# Mutating a nanobody against a heme-binding protein

Our target was a heme-binding protein: MATLNLAEAEAILGGSKAKMVELGVKMSISVVDPRGDLITMCKMDGAPWRPPAVSRAKAVASASFEVASGALTDNSQAPIFRAFMAMEGGHMIPGQGALPVFRDGEIIGAVGGSGGTAQEDEDCARAGIEAAGFSASR

Our starting nanobody, numbered sequentially along its chain, was: EVQLVESGGGLVQPGRSLTLSCAASGFTIRDYAMGWYRQAPGKQRELVAAIASRRIYYADSVKGRFTISRDNAKNSIYLQMNSLRPEDTALYYCAAIGIGPTERTTYWGQGTQVTVSS

A model of the two together, with the target as the first chain:
């Protein structure tokens, strides 16, 4: 029932863009629903060539496991995680840069960034989530 | 103490159904990726089904016949096995691996035997 709507996803994107300006980085930001379906995204002019796809794939990882995508890096080779990644056809990346979005303890989507450092990517995702009035932790 | 305790195995005829249960204690299953594995004599252990958050995986050999489910309130997962075949005969294990950046250890149950035989 609870999922991000377009207006909420765009508010998240706006907050993330404001953080990108503050940090002086050119990135892509993707906002997905709990199933990992893309709601909206942006690619800043001058962002590197892979960030749109990578930002989405990190967001899919956060939505799928309800944690920061960076938290998955150490376990990414375990058979269970490899099975889930294979199901996504390579569109899931267990690397730092995405965060889940919670409302009242329930997952409603995820936000992923790519194009800065791993920490900059995550910081921009967090800023967007918080600016829209949501939480990146349960 | 972390424990996974499987139950529900037994001897059944081909075409029948069984439901396996795995009760966890010492941790909250919400924070783990959970799976069912099986191992037949002389064969390698194989992942049969897995669940993490809202994602579910099935091995091709069981897709359409087996259903994994999670009940966070009971801290348990289940495997509904329909249309059982002799080749499903195996020791079935519940397993858990942490989702966060913590220990990579996979926790295992002791297993419950499923035998499908005329």
């Amino acid at each position: 029932m609870a999922t991000l709507n377009l207006a909420e996803a765009e508010a998240i994107l706006g907050g993330s863009k404001a953080k990108m300006v503050e940090l002086g980085v050119k990135m892509s930001i993707s906002v997905v629903d709990p199933r990992g379906d893309l709601i909206t995204m942006c690619k800043m002019d001058g962002a590197p060539w892979r960030p749109p796809a990578v930002s989405r794939a990190k967001a899919v990882a956060s939505a799928s496991f309800e944690v920061a995508s960076g938290a998955l890096t150490d376990n990414s080779q375990a058979p269970i995680f490899r099975a889930f990644m294979a199901m996504e056809g390579g569109h899931m990346i267990p690397g730092q840069g995405a965060l889940p979005v919670f409302r009242d303890g329930e997952i409603i989507g995820a936000v992923g960034g790519s194009g800065g450092t791993a920490q900059e990517d995550e910081d921009c995702a967090r800023a967007g989530i918080e600016a829209a009035g949501f939480s990146a932790s349960r | 103490e972390v424990q996974l305790v499987e139950s529900g195995g037994g001897l059944v005829q081909p075409g029948r159904s069984l439901t396996l249960s795995c009760a966890a204690s010492g941790f909250t299953i919400r924070d783990y990726a959970m799976g069912w594995y099986r191992q037949a004599p002389g064969k390698q252990r194989e992942l049969v089904a897995a669940i993490a958050s809202r994602r579910i995986y099935y091995a091709d050999s069981v897709k359409g016949r087996f259903t994994i489910s999670r009940d966070n309130a009971k801290n348990s997962i289940y495997l509904q096995m329909n249309s059982l075949r002799p080749e499903d005969t195996a020791l079935y294990y519940c397993a858990a691996i942490g989702i966060g950046p913590t220990e990579r250890t996979t926790y295992w149950g002791q297993g419950t035997q499923v035998t499908v035989s005329s």

Every structure and binding effect here was computed, not measured.

## 1. A33Y, A50F and I51L

The first mutant combined A33Y in the nanobody's CDR1 loop with A50F and I51L in CDR2. A33 had rested on the target's F81 and A50 on its I80 and F84, while I51 grazed F84.

The predicted effect was strongly negative. No reliable complex emerged, perhaps because aromatic rings could not fit where alanines had sat.

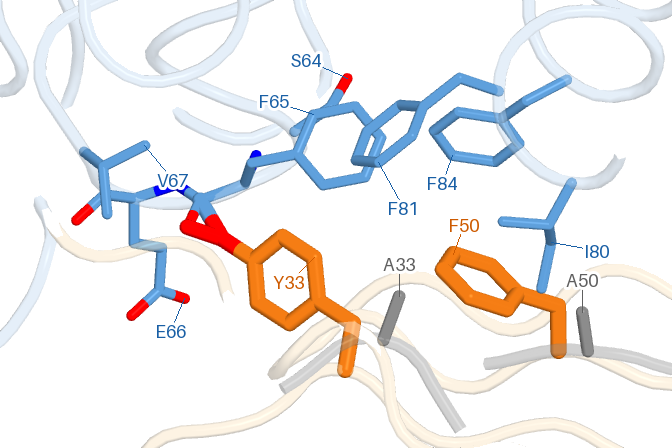
A33Y and A50F near target F65, I80, F81 and F84, with old side chains gray, new ones orange and target residues blue. Here and below, any dashes link polar atoms that lie close in one sampled model; the discussion ignores those that don't recur across predictions.

## 2. I51F, R54Y and G100D

Next came I51F, R54Y and G100D. In CDR2, I51 had brushed target F84 and R54 had leaned on target P34; in CDR3, G100's backbone had hydrogen-bonded to target N75.

This mutant was predicted to bind worse. F51 stayed peripheral and Y54 reached target M1, P34 and I107, but D100 made no lasting contact and the nanobody's I97 left N75. Loosening CDR3 may have outweighed the added packing.

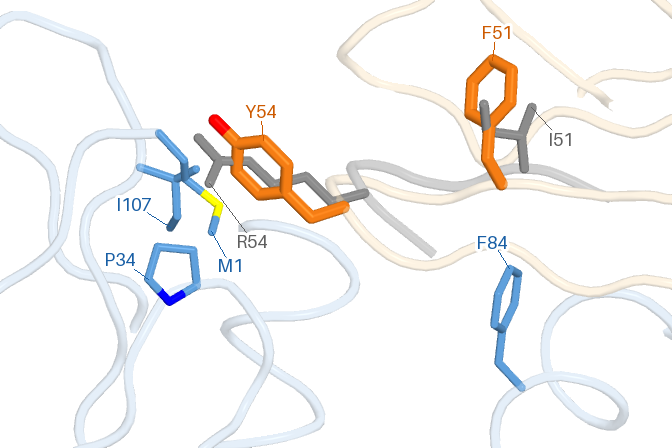
R54Y and I51F with target M1, P34, F84 and I107.

## 3. G35D

G35D replaced a CDR1 glycine that had scarcely reached target I80.

It came out behind in the prediction. The aspartate pressed against I80, the nanobody's framework residues Y37 and L47 lost that contact, and its A33 shifted from target F81 to I80. A charge probably sat poorly against this hydrophobic surface.

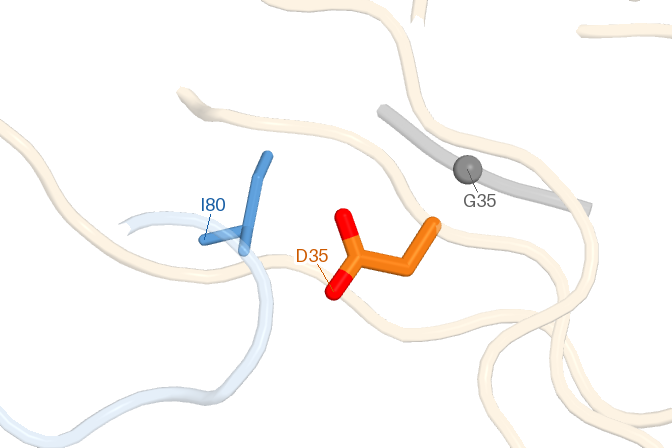
G35D beside target I80.

## 4. A50V

With A50V, we had a single change to the CDR2 alanine lying against target I80 and F84.

It was predicted to impair binding severely, and the nanobody could not be placed with confidence. Valine adds just two methyl groups, which suggested very little spare room.

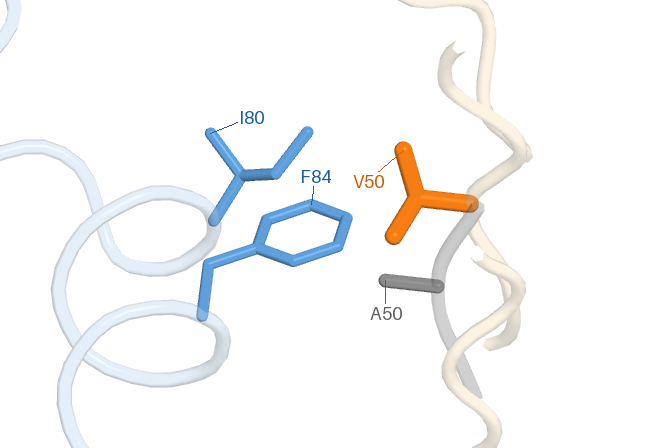
A50V with target I80 and F84.

## 5. R104S

R104S shortened a CDR3 arginine that had lain against target D74 and hydrogen-bonded to its backbone.

The predicted effect was positive, and this became the best design so far. Serine only skimmed target D74 and N75, so the contacts did not explain the gain. Possibly the long, flexible arginine had been costly to hold in place.

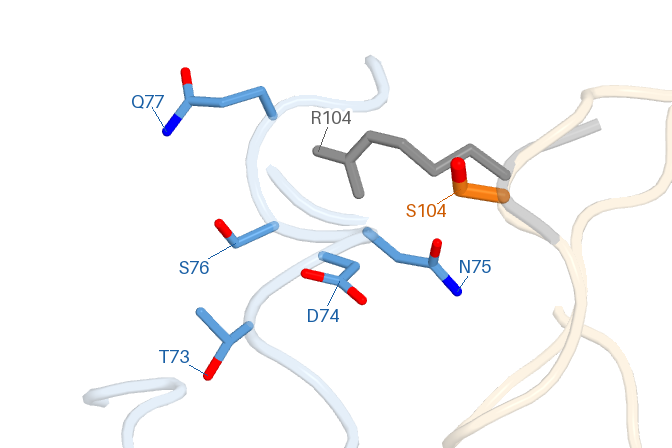
R104S alongside target T73 through Q77.

## 6. S53L

On that background came S53L in CDR2. The serine had touched target F65 and E66, hydrogen-bonding to E66 and to the backbone of target S64.

The mutant came out far behind in the prediction, with no dependable binding geometry. Leucine's side chain cannot make those bonds, which may have mattered with these particular neighbors.

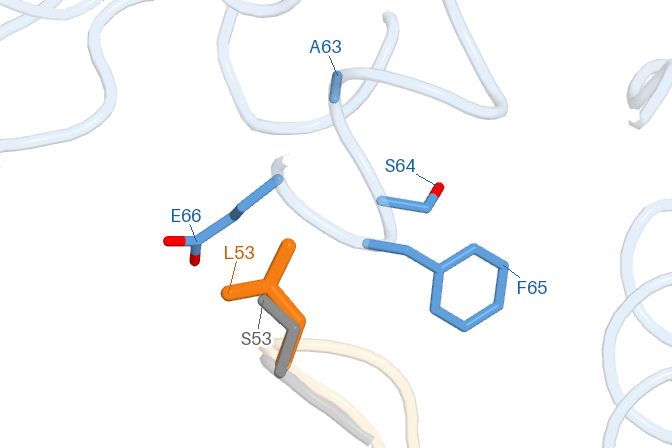
S53L, overlaid on the earlier design's pose, with target A63 through E66.

## 7. A50I

A50I returned to the alanine nestled against target I80 and F84.

It was predicted to bind far worse than the best design so far, and the complex was left uncertain. As with valine, the likely problem was bulk: a hydrophobic side chain still has to fit.

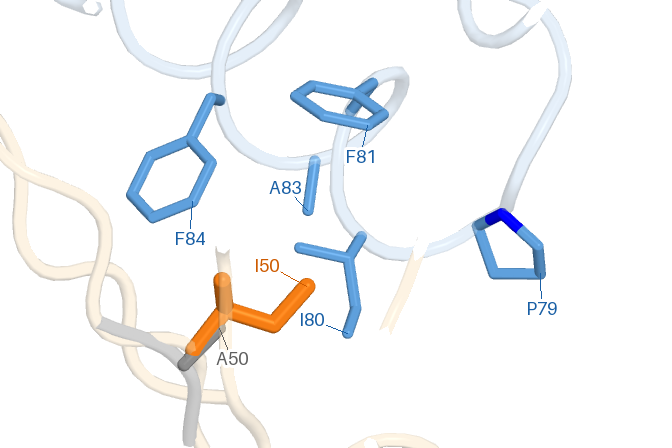
A50I, superimposed on the earlier design's pose, near target I80, F81 and F84.

## 8. R55L, G98E and P101A

Here R55L in CDR2 joined G98E and P101A in CDR3. R55 had contacted the target's S64 and F84, hydrogen-bonded to its S64 and R35 backbone, and formed a salt bridge with its E88. G98's backbone had bonded to target N75, and P101 had rested on target A71.

Together they were predicted to improve binding, and all three were carried forward. L55 settled against target F65 and F84, E98 kept the backbone bond, and A101 made only glancing contacts. The nanobody's R54 also gained a salt bridge to target E66 and a bond to target A63's backbone. Leucine plausibly suited the aromatic pair, though no mutation could be credited alone.

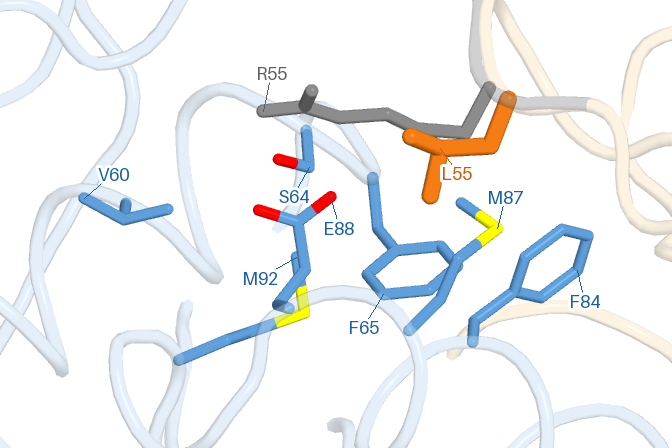
R55L among target S64, F65, F84 and E88.

## 9. G35K, S53D and Y57F

This mutant carried G35K, S53D and Y57F. G35 had grazed target I80, S53 had bonded to target S64 and E66, and Y57 in CDR2 had covered target A83, F84 and M87.

The prediction put it far behind, without a trustworthy complex. Lysine beside hydrophobic I80, or aspartate beside acidic E66, could have been responsible.

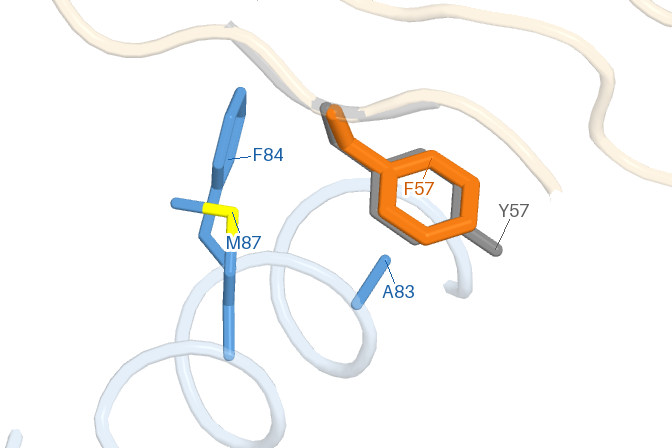
Y57F, placed on the earlier design's pose, with target A83, F84 and M87.

## 10. R54L, T102K and S104K

Then came R54L, T102K and S104K. R54 had paired with target E66 and bonded to the backbone of target P34 and A63. In CDR3, T102 had brushed target D74, while S104 by now hydrogen-bonded to target D74 and N75.

The predicted effect was negative. L54 kept only packing against P34, K104 only packing against D74, and K102 remained marginal. Losing polar contacts in both loops was a plausible cause.

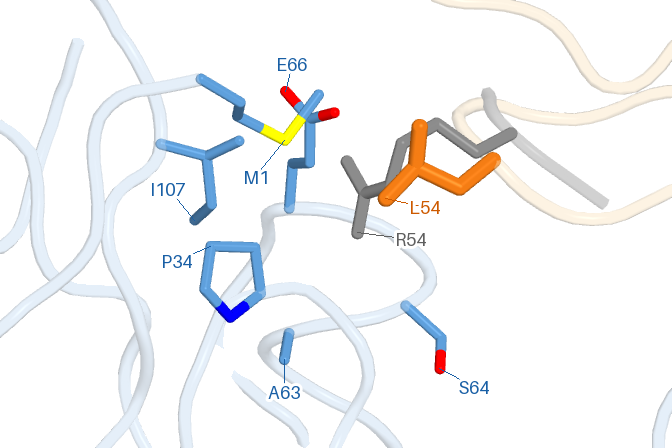
R54L with target P34, A63 and E66.

## 11. S53L

S53L appeared again, now alongside L55, E98 and A101. The serine had still been hydrogen-bonding to target S64 and E66, but no longer lay against target F65.

This time it was predicted to bind better, giving a new best design so far. Leucine packed against F65 and E66, and the nanobody's R30 gained a salt bridge to E66. Why the reversal? Perhaps nearby L55 had let the loop accommodate leucine, although the two CDR3 mutations had arrived with it.

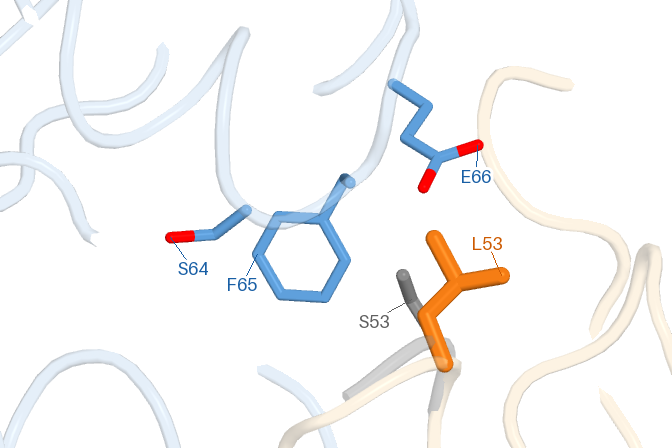
S53L with target S64, F65 and E66.

## 12. S104A

S104A removed the hydroxyl from a serine that had touched target D74 and hydrogen-bonded to target N75.

Predicted binding was essentially unchanged, and serine stayed. Alanine hardly reached N75, suggesting that the earlier gain here came mainly from removing arginine.

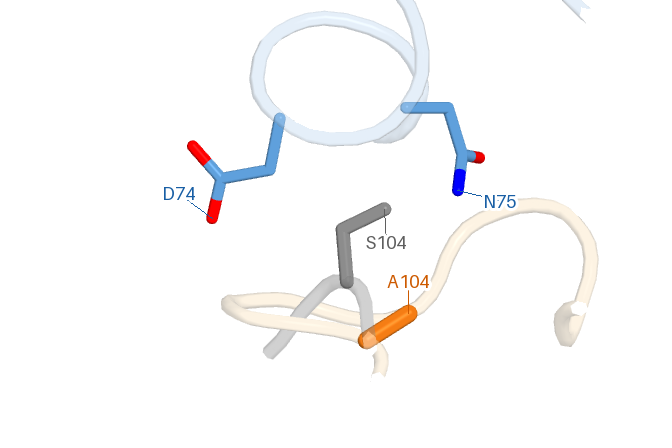
S104A beside target D74 and N75.

## 13. A50S

A50S added a hydroxyl to the alanine facing target I80 and F84.

It came out about level in the prediction and was not kept. Serine preserved both contacts. Set beside valine and isoleucine, this implied that size mattered more here than polarity.

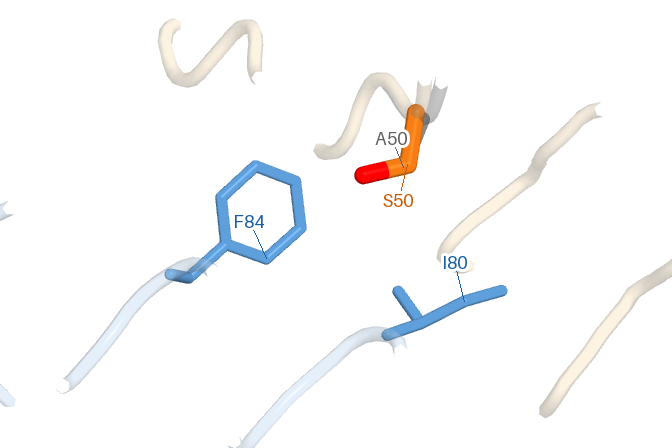
A50S with target I80 and F84.

## 14. R30N, I56F and A101S

R30N, I56F and A101S changed one residue in each CDR. R30 had paired with target E66 while sitting near the like charge of target R138. I56 had skimmed target F84 and M87, and A101 target A71, D74 and N75.

The predicted effect was roughly neutral, so the best design so far stood. N30 had no stable contact, F56 stayed peripheral, and S101 hydrogen-bonded to N75. The new bond and relieved repulsion may have offset the lost salt bridge.

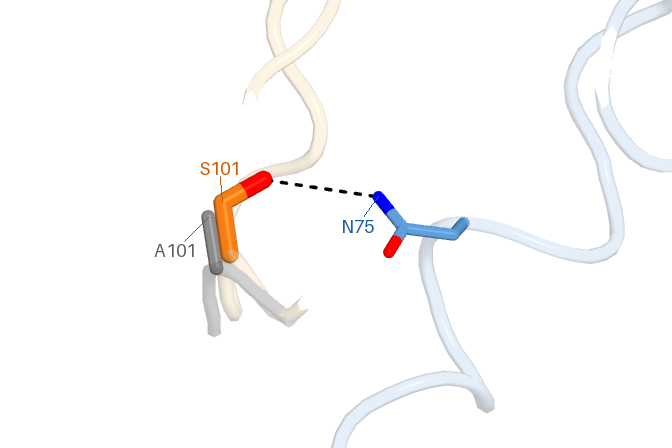
A101S beside target N75.

## 15. R54T, Y57I and S104H

R54T, Y57I and S104H came together. R54 had engaged target P34, A63 and E66; Y57 had covered target A83, F84 and M87; and S104 had met target D74 and N75.

The combination was predicted to impair binding greatly. T54 lost steady contact and H104 lost the N75 bond, while I57 kept tyrosine's partners. The nanobody's Y37 and L47 also came away from target I80, so the damage probably extended beyond the mutated sites.

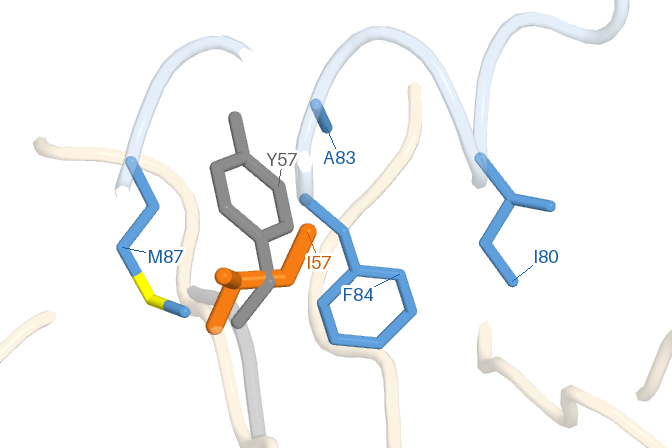
Y57I with target I80, A83, F84 and M87.

## What the predictions favored

The best design overall was mutant 11, carrying S53L, R55L, G98E, P101A and R104S. It was predicted to bind far better than the start.

Its sequence was: EVQLVESGGGLVQPGRSLTLSCAASGFTIRDYAMGWYRQAPGKQRELVAAIALRLIYYADSVKGRFTISRDNAKNSIYLQMNSLRPEDTALYYCAAIEIGATESTTYWGQGTQVTVSS

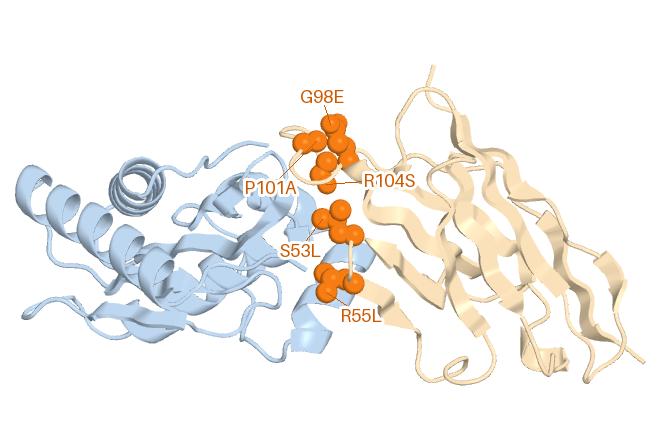
The final complex, with the target pale blue, the nanobody pale orange and side chains differing from the start as orange spheres.

So what did this target want? The predictions favored hydrophobic cover for its F65, I80, F81 and F84, supplied by the nanobody's small A33, A50 and A52 and larger Y37, L47, L55, Y57, I97 and I99. Nanobody position 50 needed to stay small, as alanine or serine, and leucine at 53 helped only once L55, E98 and A101 were present.

Around that core, the favored designs kept R54 paired with target E66, backbone bonds from nanobody positions 98 and 100 to target N75, and a small residue at 104. The predictions argued against bulk at 50, charge at 35 and, on the evidence of combined mutations only, replacing R54 or G100.